Researcher: The target is the iron-sulfur cluster assembly protein CyaY from Ralstonia nicotianae: MPPLTESEFLALADAELGRIERTVERAADEVDADIEIGRVGNVLTLEFDDGSKIIINSQTPMQELWVAARAGGFHFRRNDGRWVDTRSGEELYVALSRYVSQQSEVDVTLVAD

The starting antibody Fv is: VH: QVQLQESGPGLVKPSQTLSLTCSFSGFSSDDIILGVGWIRQPSGKGLEWLAHILFFDNTEYNPSLKSRLTISKDTSKNQVSLKITSVTAADTAVYFCAHSYMGGPSFEYWGQGTLVTVSS VL: DIQMTQSTSSLSASVGDRVTITCRASQSINYYLNWYQQKPGKAVKLLIYYASYLQSGVPSRFSGSGSGTDYTLTISSLQQEDFATYFCQQDYDDASTFGQGTKLEIK

In silico complex, binder last:
């Protein structure tokens, strides 16, 4: 598969960061979890009650979304319209659900709309 | 501009704990994806990654050394510390701290290094 | 641990030469490969990240290539200041590892 153009990747990554933001906000409201969400450019930050964070950003040269969480650093690449972990193949929202649940200490399920 | 400076004891006796400090400057409060890692180079050998800490307390350690390593940060002093317990002569090395971005230990800017010798 | 092997420990070349330095991983690392330059008395310098991308401020005579397990650093026309030791590093898994280094010396 030829790689996306830079502008195509930027558009898809920007849209995905926005979708993550809305999905986390909705899921946190549903379970009454206290997650502070901030976004500056291509960097999305989730902050939890214990002061820990999850950082999600786009990396244009690799055409990836990168996630830093307590569980580690993870890289997601677009495959067939979905973002999947480049090592495990795990789908982005499945993975994020796990990371967010670990750091919020409540069961949070993220389902993309 | 990002600058890093290692400081350490120079000489440590076997079985003691080695403590290293990385002082850094040139970071803005907007550098939320920044991290600091530690790498060492024993005399006549290559580079060995030890640990890194992301700005927000996410830590990773070299698994072969994990039981002896502790990395921590002091944001009020712009410092990251590394402790290595129960040192032996095999821990004699030049120790570097380096700036890393999230998602892996890719080290963009390095300090000059500090020599630590473990000797009786 | 993923083992990184630089099969040549020392390489002699002249100013103006095209030089290639190779690095082999014990398993596929999906382009998560960095190249560093080390000179005595100087801070270590990142040259190439993600196999082929030039770090800001690095001269264009440096390039990286490769895939899977086999990666190369190329200096297209060697300059006086390029005599140094070069290390590859994988950052594919949690246990990042470096190659042993290749020392580039004046012929």

How does it sit on the target?

Modeller: It has no reliably predicted placement. All structures and binding outcomes here are computational estimates, not measurements. Numbering runs sequentially along each chain.

Researcher: Is binding impaired by heavy N58Q + heavy G103H + light D93E?

Modeller: No, it's predicted to be preserved. These lengthen an amide in CDR-H2, add a ring in CDR-H3 and lengthen an acid in CDR-L3, but the placement stays uncertain. The starting design remains the parent, the best design so far.

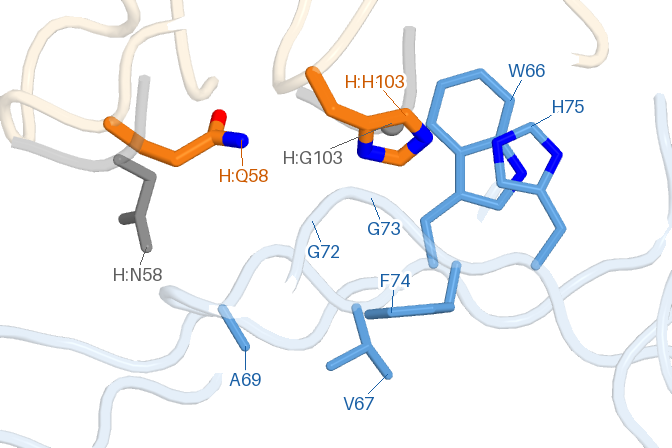
Heavy G103H and N58Q near target W66, A69 and H75, with old side chains gray, new ones orange and target residues blue. Dashes in these pictures mark polar contacts in a single prediction; the text counts only contacts that most of the models share.

Researcher: Would you expect heavy G103V + light Y32S + light D93Q to loosen the hold?

Modeller: Yes, the modelled hold loosens. Losing the CDR-L1 aromatic ring may matter, but without a trustworthy pose I can't trace the cause.

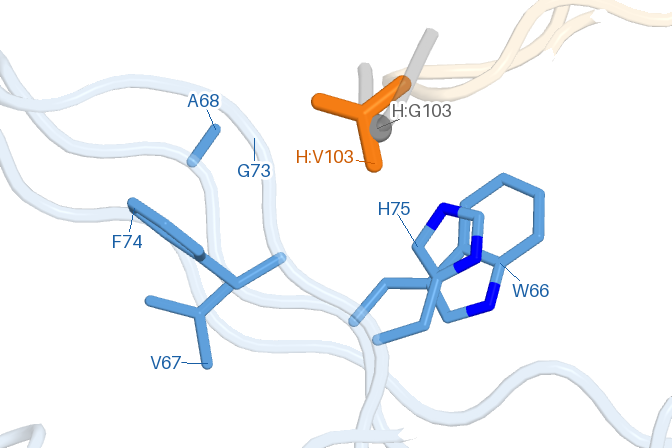
Heavy G103V near target W66, A68 and H75.

Researcher: Any binding benefit from heavy F56V + light Y32L + light Y50W?

Modeller: None, it's a predicted liability. CDR-H2 and CDR-L1 each lose a ring, while CDR-L2 gets a larger one without a hydroxyl. The contacts remain unresolved.

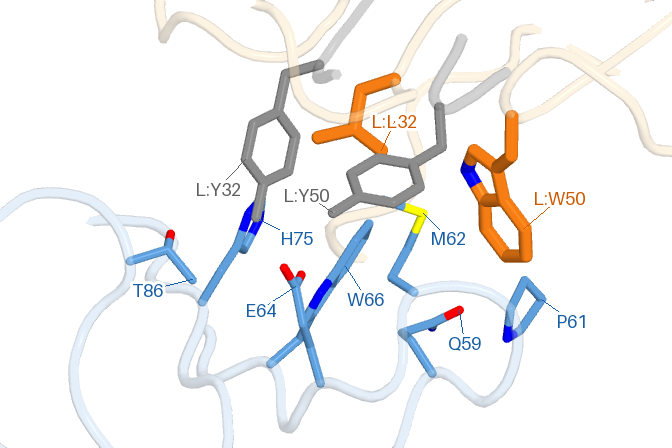
Light Y32L and Y50W near target M62, E64 and H75.

Researcher: Which binds more tightly, heavy I33L + heavy L54R + heavy G103P or the parent?

Modeller: The mutant, by a large predicted margin, and it becomes the parent. A defined pose appears, with heavy P103 against target strand residues W66, G73 and H75, and heavy L33 in CDR-H1 against target V43. Heavy R54 in CDR-H2 only grazes target G73. Proline may supply a compact nonpolar surface that glycine lacks, though the three mutations share the credit.

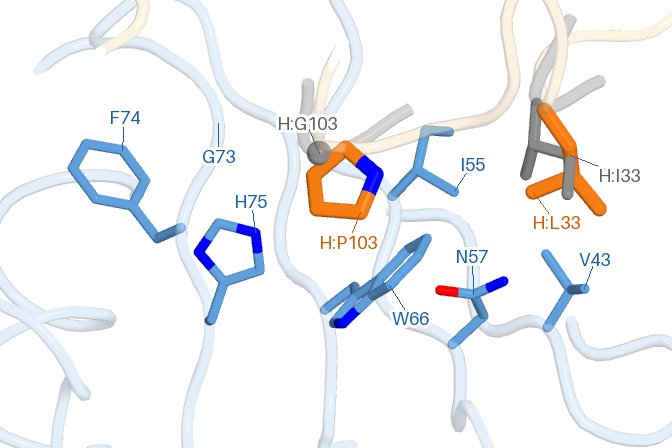
Heavy G103P and I33L near target V43, W66 and H75.

Researcher: Does heavy L33F + heavy P103V + light D93S impair binding?

Modeller: No, predicted binding is preserved, and the parent stays. Heavy F33 adds target I55. Heavy V103 adds target A68 and a backbone hydrogen bond to target H75, plausibly using the NH that proline lacks. Light 93 still just skims target R87. Losses elsewhere, including heavy N58's hydrogen bond, may offset the gains.

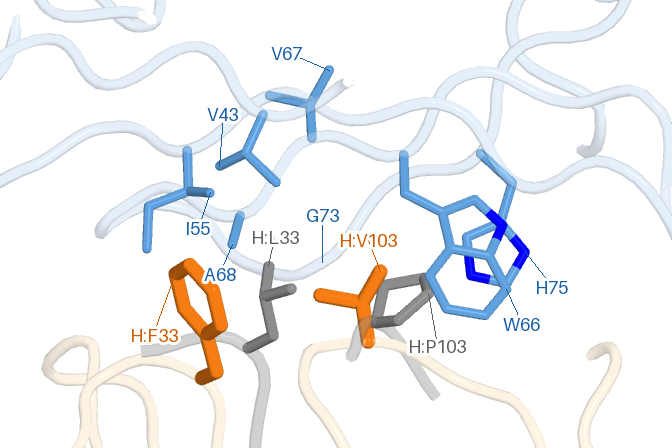
Heavy P103V and L33F near target I55, A68 and H75.

Researcher: Would heavy F56M + heavy N58V + light Y53F loosen the hold?

Modeller: Yes, it's expected to loosen. Heavy M56 keeps target I55 and A68 but loses A69. Heavy V58 rests on target G72, giving up asparagine's hydrogen bond to the target A69 backbone. Light F53 in CDR-L2 still touches target P61 but lacks the hydroxyl to bond with its backbone.

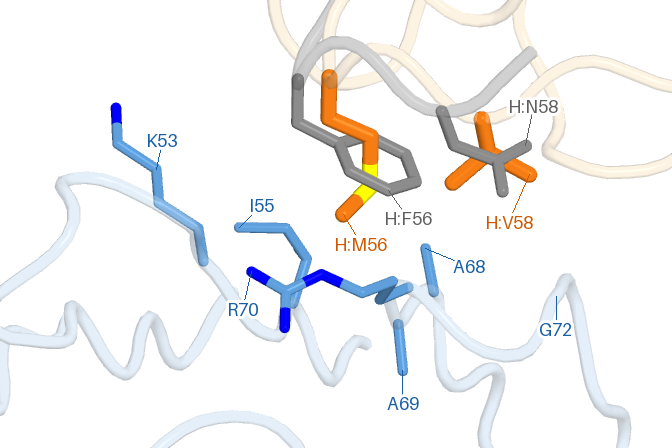
Heavy F56M and N58V near target I55, A69 and G72.

Researcher: Any benefit from heavy F56W + heavy P103G + light D93S?

Modeller: None, it's a computed liability. The bulkier heavy W56 loses target A69, and light S93 makes no lasting contact. Heavy G103 hardly reaches target W66 and H75, probably leaving proline's patch uncovered.

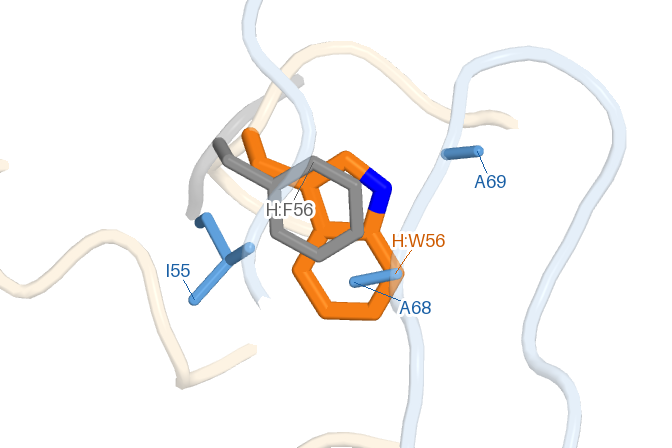
Heavy F56W near target I55, A68 and A69.

Researcher: Compare heavy L33S + heavy R54Q + light Y32L with the parent: which binds more tightly?

Modeller: The parent, by far, in the prediction. The mutant has no dependable pose. In the parent, light Y32 hydrogen-bonds to target E64 and T86 and lies against H75, and leucine's side chain can't make those bonds. Serine also removes the nonpolar bulk that heavy L33 puts against target V43. Either loss could contribute.

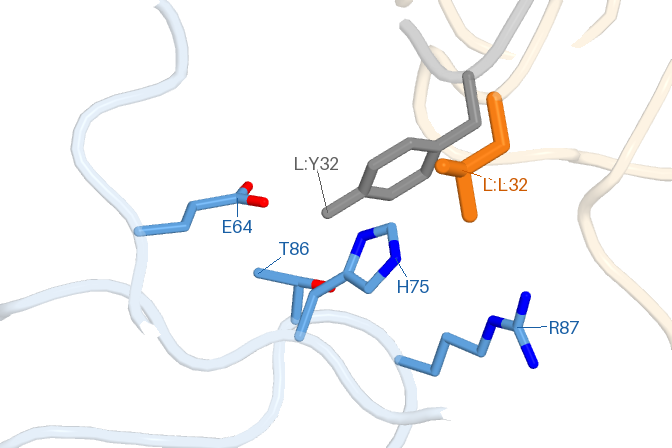
Light Y32L near target E64, H75 and T86.

Researcher: Is binding impaired by heavy N58I + heavy Y101M + light Y50K?

Modeller: Yes, severely in the model, and the placement becomes uncertain. The parent's light Y50 touches target M62 and hydrogen-bonds to target R77, whose positive charge may repel lysine. Also gone are the heavy N58 amide that bonds to target A69 and the heavy Y101 ring, in CDR-H3, that meets target W66.

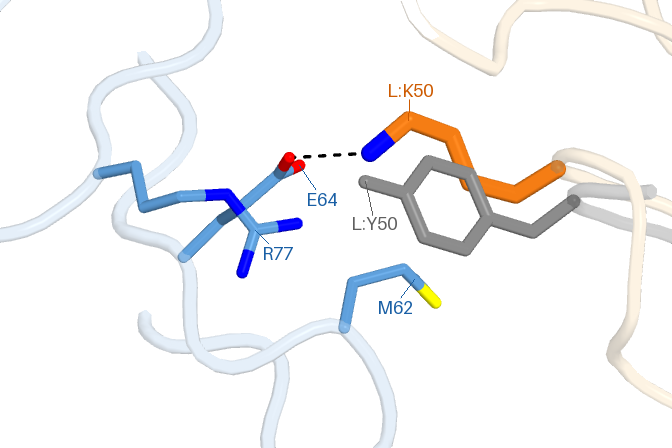
Light Y50K near target M62, E64 and R77.

Researcher: Would you expect heavy L34S + heavy P103V + light Y53F to loosen the hold?

Modeller: No, the predicted hold tightens, and this becomes the parent. Heavy V103 contacts target W66, A68 and G73, its backbone bonding to H75, while heavy P105 gains target W66. Light F53 keeps target P61 without the hydrogen bond. Heavy 34 in CDR-H1 has no stable target contact before or after. Valine appears in neutral and weaker mutants too, so I can't credit it alone.

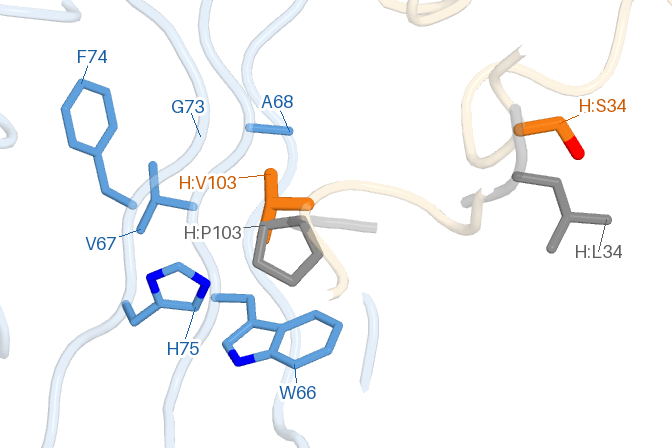
Heavy P103V and L34S, shown with target W66, A68 and H75.

Researcher: Any benefit from heavy L33F + heavy M102G + light D93S?

Modeller: None, it's a large predicted liability. Heavy M102 in CDR-H3 covers target I55, N57, W66 and A68, whereas glycine only brushes W66. Heavy F33 spreads from target I55 onto V43 and N57, but light Y32 loses its bond to target T86. Light 93 stays marginal.

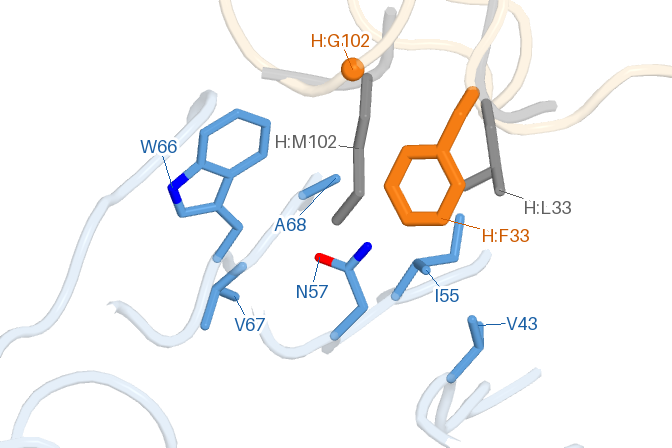
Heavy L33F and M102G near target V43, I55 and W66.

Researcher: Which binds more tightly, heavy I32E + heavy Y101H + light N30T or the parent?

Modeller: The parent, by a wide computed margin. Heavy E32 in CDR-H1 keeps target K53 and I55 and adds a salt bridge to K53, and heavy H101 settles against target W66. However, light T30 in CDR-L1 loses asparagine's bond to the target T86 backbone, and heavy M102 and V103 shed packing. The new charge pair apparently can't compensate.

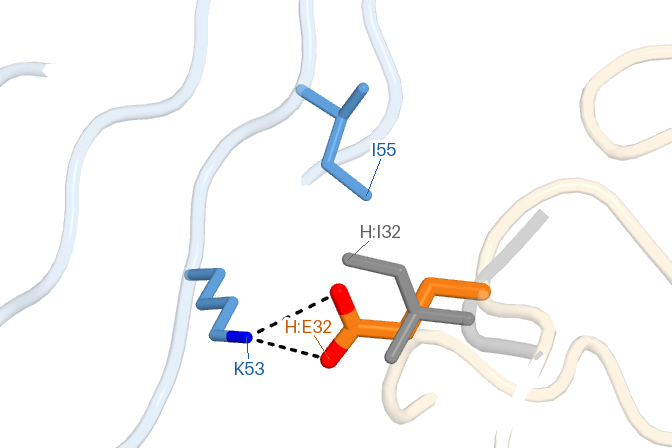
Heavy I32E near target K53 and I55.

Researcher: Is binding impaired by heavy L33F + heavy M102G + heavy P105A?

Modeller: No, modelled binding is preserved, and the parent stays. Heavy F33 covers target I55, N57 and A68, which methionine vacates. Heavy A105 leaves target W66, while heavy F55 gains target A68, G72 and G73. The much weaker mutant sharing the first two mutations has light D93S instead of heavy P105A, yet those positions' own contacts don't explain the gap.

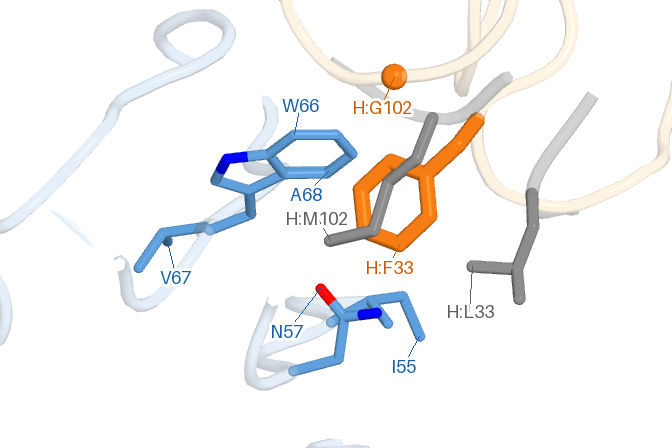
Heavy L33F and M102G near target I55, N57 and A68.

Researcher: Would heavy F56V + heavy D57H + heavy G104V loosen the hold?

Modeller: No, the expected hold is about unchanged, so the parent stays. In CDR-H2, heavy V56 keeps only target I55, and heavy H57 loses faint contacts with target S52 and R70. In CDR-H3, heavy V104 takes up target W66 as heavy M102 and V103 leave it, perhaps an even exchange.

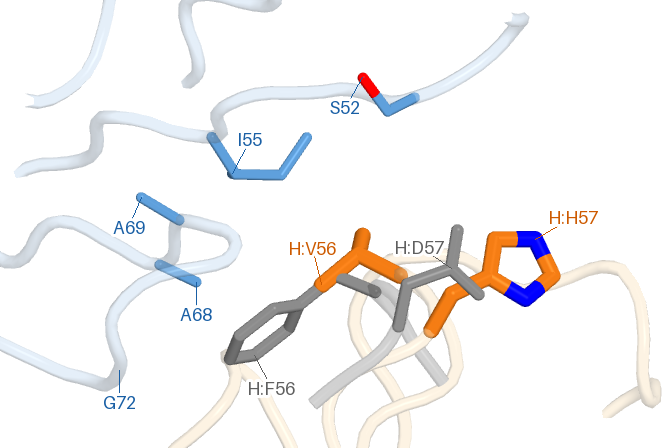
Heavy F56V and D57H near target S52, I55 and A69.

Researcher: Any benefit from heavy M102G + light S52K + light Y92F?

Modeller: Yes, a predicted benefit, making this the parent. Methionine's packing goes, but heavy F56 gains target G72 and G73, and heavy V103 gains packing against target H75. Glycine may let the loops resettle, though its other mutants suggest this depends on context. Light F92 in CDR-L3 keeps tyrosine's packing and backbone bond with target R87. Light 52 in CDR-L2 has no persistent contact either way.

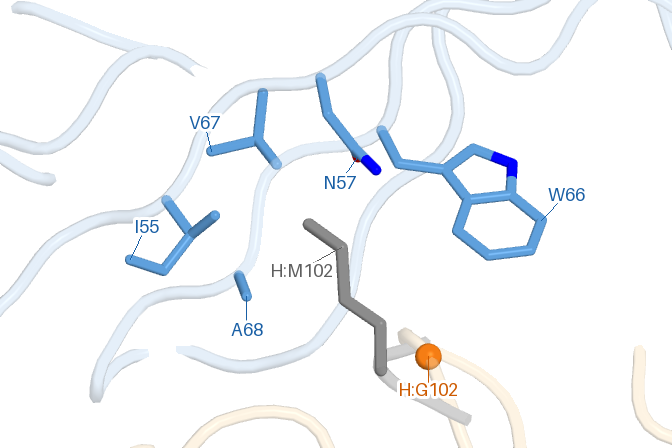
Heavy M102G near target I55, N57, W66 and A68.

Researcher: Compare heavy L33F + heavy F56M + heavy G104S with the parent: which holds more tightly?

Modeller: The parent is predicted to, by a long way. Heavy F33 trades target I55 for V43, and heavy M56 picks up target I55 but leaves G72 and G73. Heavy S104 gains target W66, while heavy D57 loses its salt bridge to target R70.

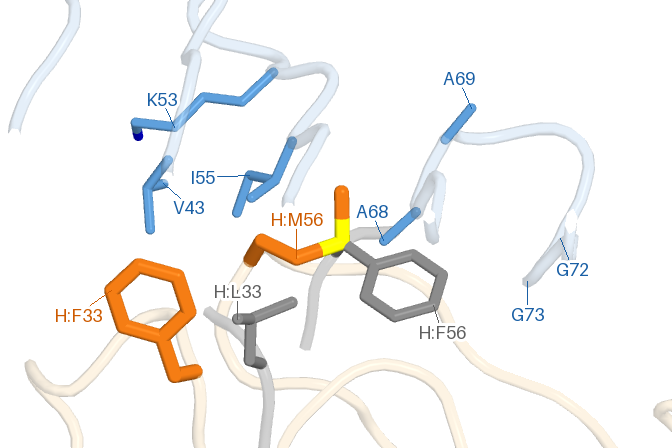
Heavy F56M and L33F near target V43, I55, G72 and G73.

Researcher: Is binding impaired by heavy I32P + heavy F56M + heavy V103T?

Modeller: Yes, predicted binding falls sharply. Heavy P32 keeps target K53 and I55, but heavy M56 loses target G73. Heavy T103 swaps a methyl for a hydroxyl, hydrogen-bonding to target H75 while losing A68. The salt bridge from heavy D57 to target R70 disappears again, so in this parent heavy F56 may help position that loop.

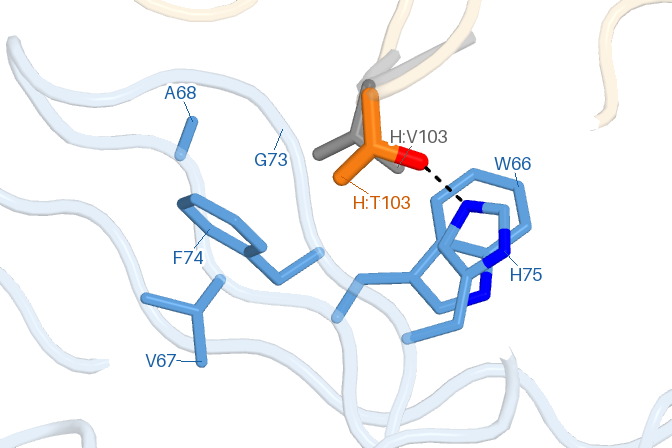
Heavy V103T near target W66, A68 and H75.

Researcher: Which design is best overall?

Modeller: The one carrying heavy I33L + L34S + L54R + M102G + G103V and light S52K + Y53F + Y92F. It has a confidently modelled interface and far better predicted binding than the start.

Its sequence is: VH: QVQLQESGPGLVKPSQTLSLTCSFSGFSSDDILSGVGWIRQPSGKGLEWLAHIRFFDNTEYNPSLKSRLTISKDTSKNQVSLKITSVTAADTAVYFCAHSYGVGPSFEYWGQGTLVTVSS VL: DIQMTQSTSSLSASVGDRVTITCRASQSINYYLNWYQQKPGKAVKLLIYYAKFLQSGVPSRFSGSGSGTDYTLTISSLQQEDFATYFCQQDFDDASTFGQGTKLEIK

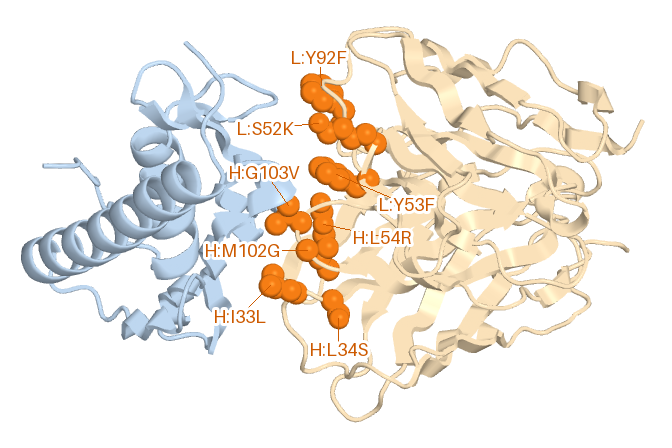
The final complex, with the target pale blue, the binder pale orange and side chains that differ from the start as orange spheres.

Researcher: What does this target want from a binder?

Modeller: The predictions favor nonpolar cover over its strands, with polar partners around them. Because the mutations come in groups, each preference is an inference.

On the heavy chain, they favor a compact nonpolar residue at 103, valine or proline, against target W66, G73 and H75. Phenylalanine suits heavy 56, where the small target residues A68, A69, G72 and G73 leave room for a flat ring. Aliphatic heavy I32 and L33 cover target I55, while heavy D57 and N58 engage the charge and backbone of target R70.

On the light chain, they favor tyrosines that both pack and hydrogen-bond: Y32 at target E64, H75 and T86, and Y50 at target M62 and R77. Light N30 bonds to the target T86 backbone, and light D94 pairs with target R87. Phenylalanine appears sufficient at light 53, against the target's helical P61 and M62, and at light 92, against target R87.

The predictions disfavor every mutant that replaces light Y32, light Y50 or heavy I32, or puts methionine or tryptophan at heavy 56. They also argue against giving up established packing and hydrogen bonds for one new salt bridge.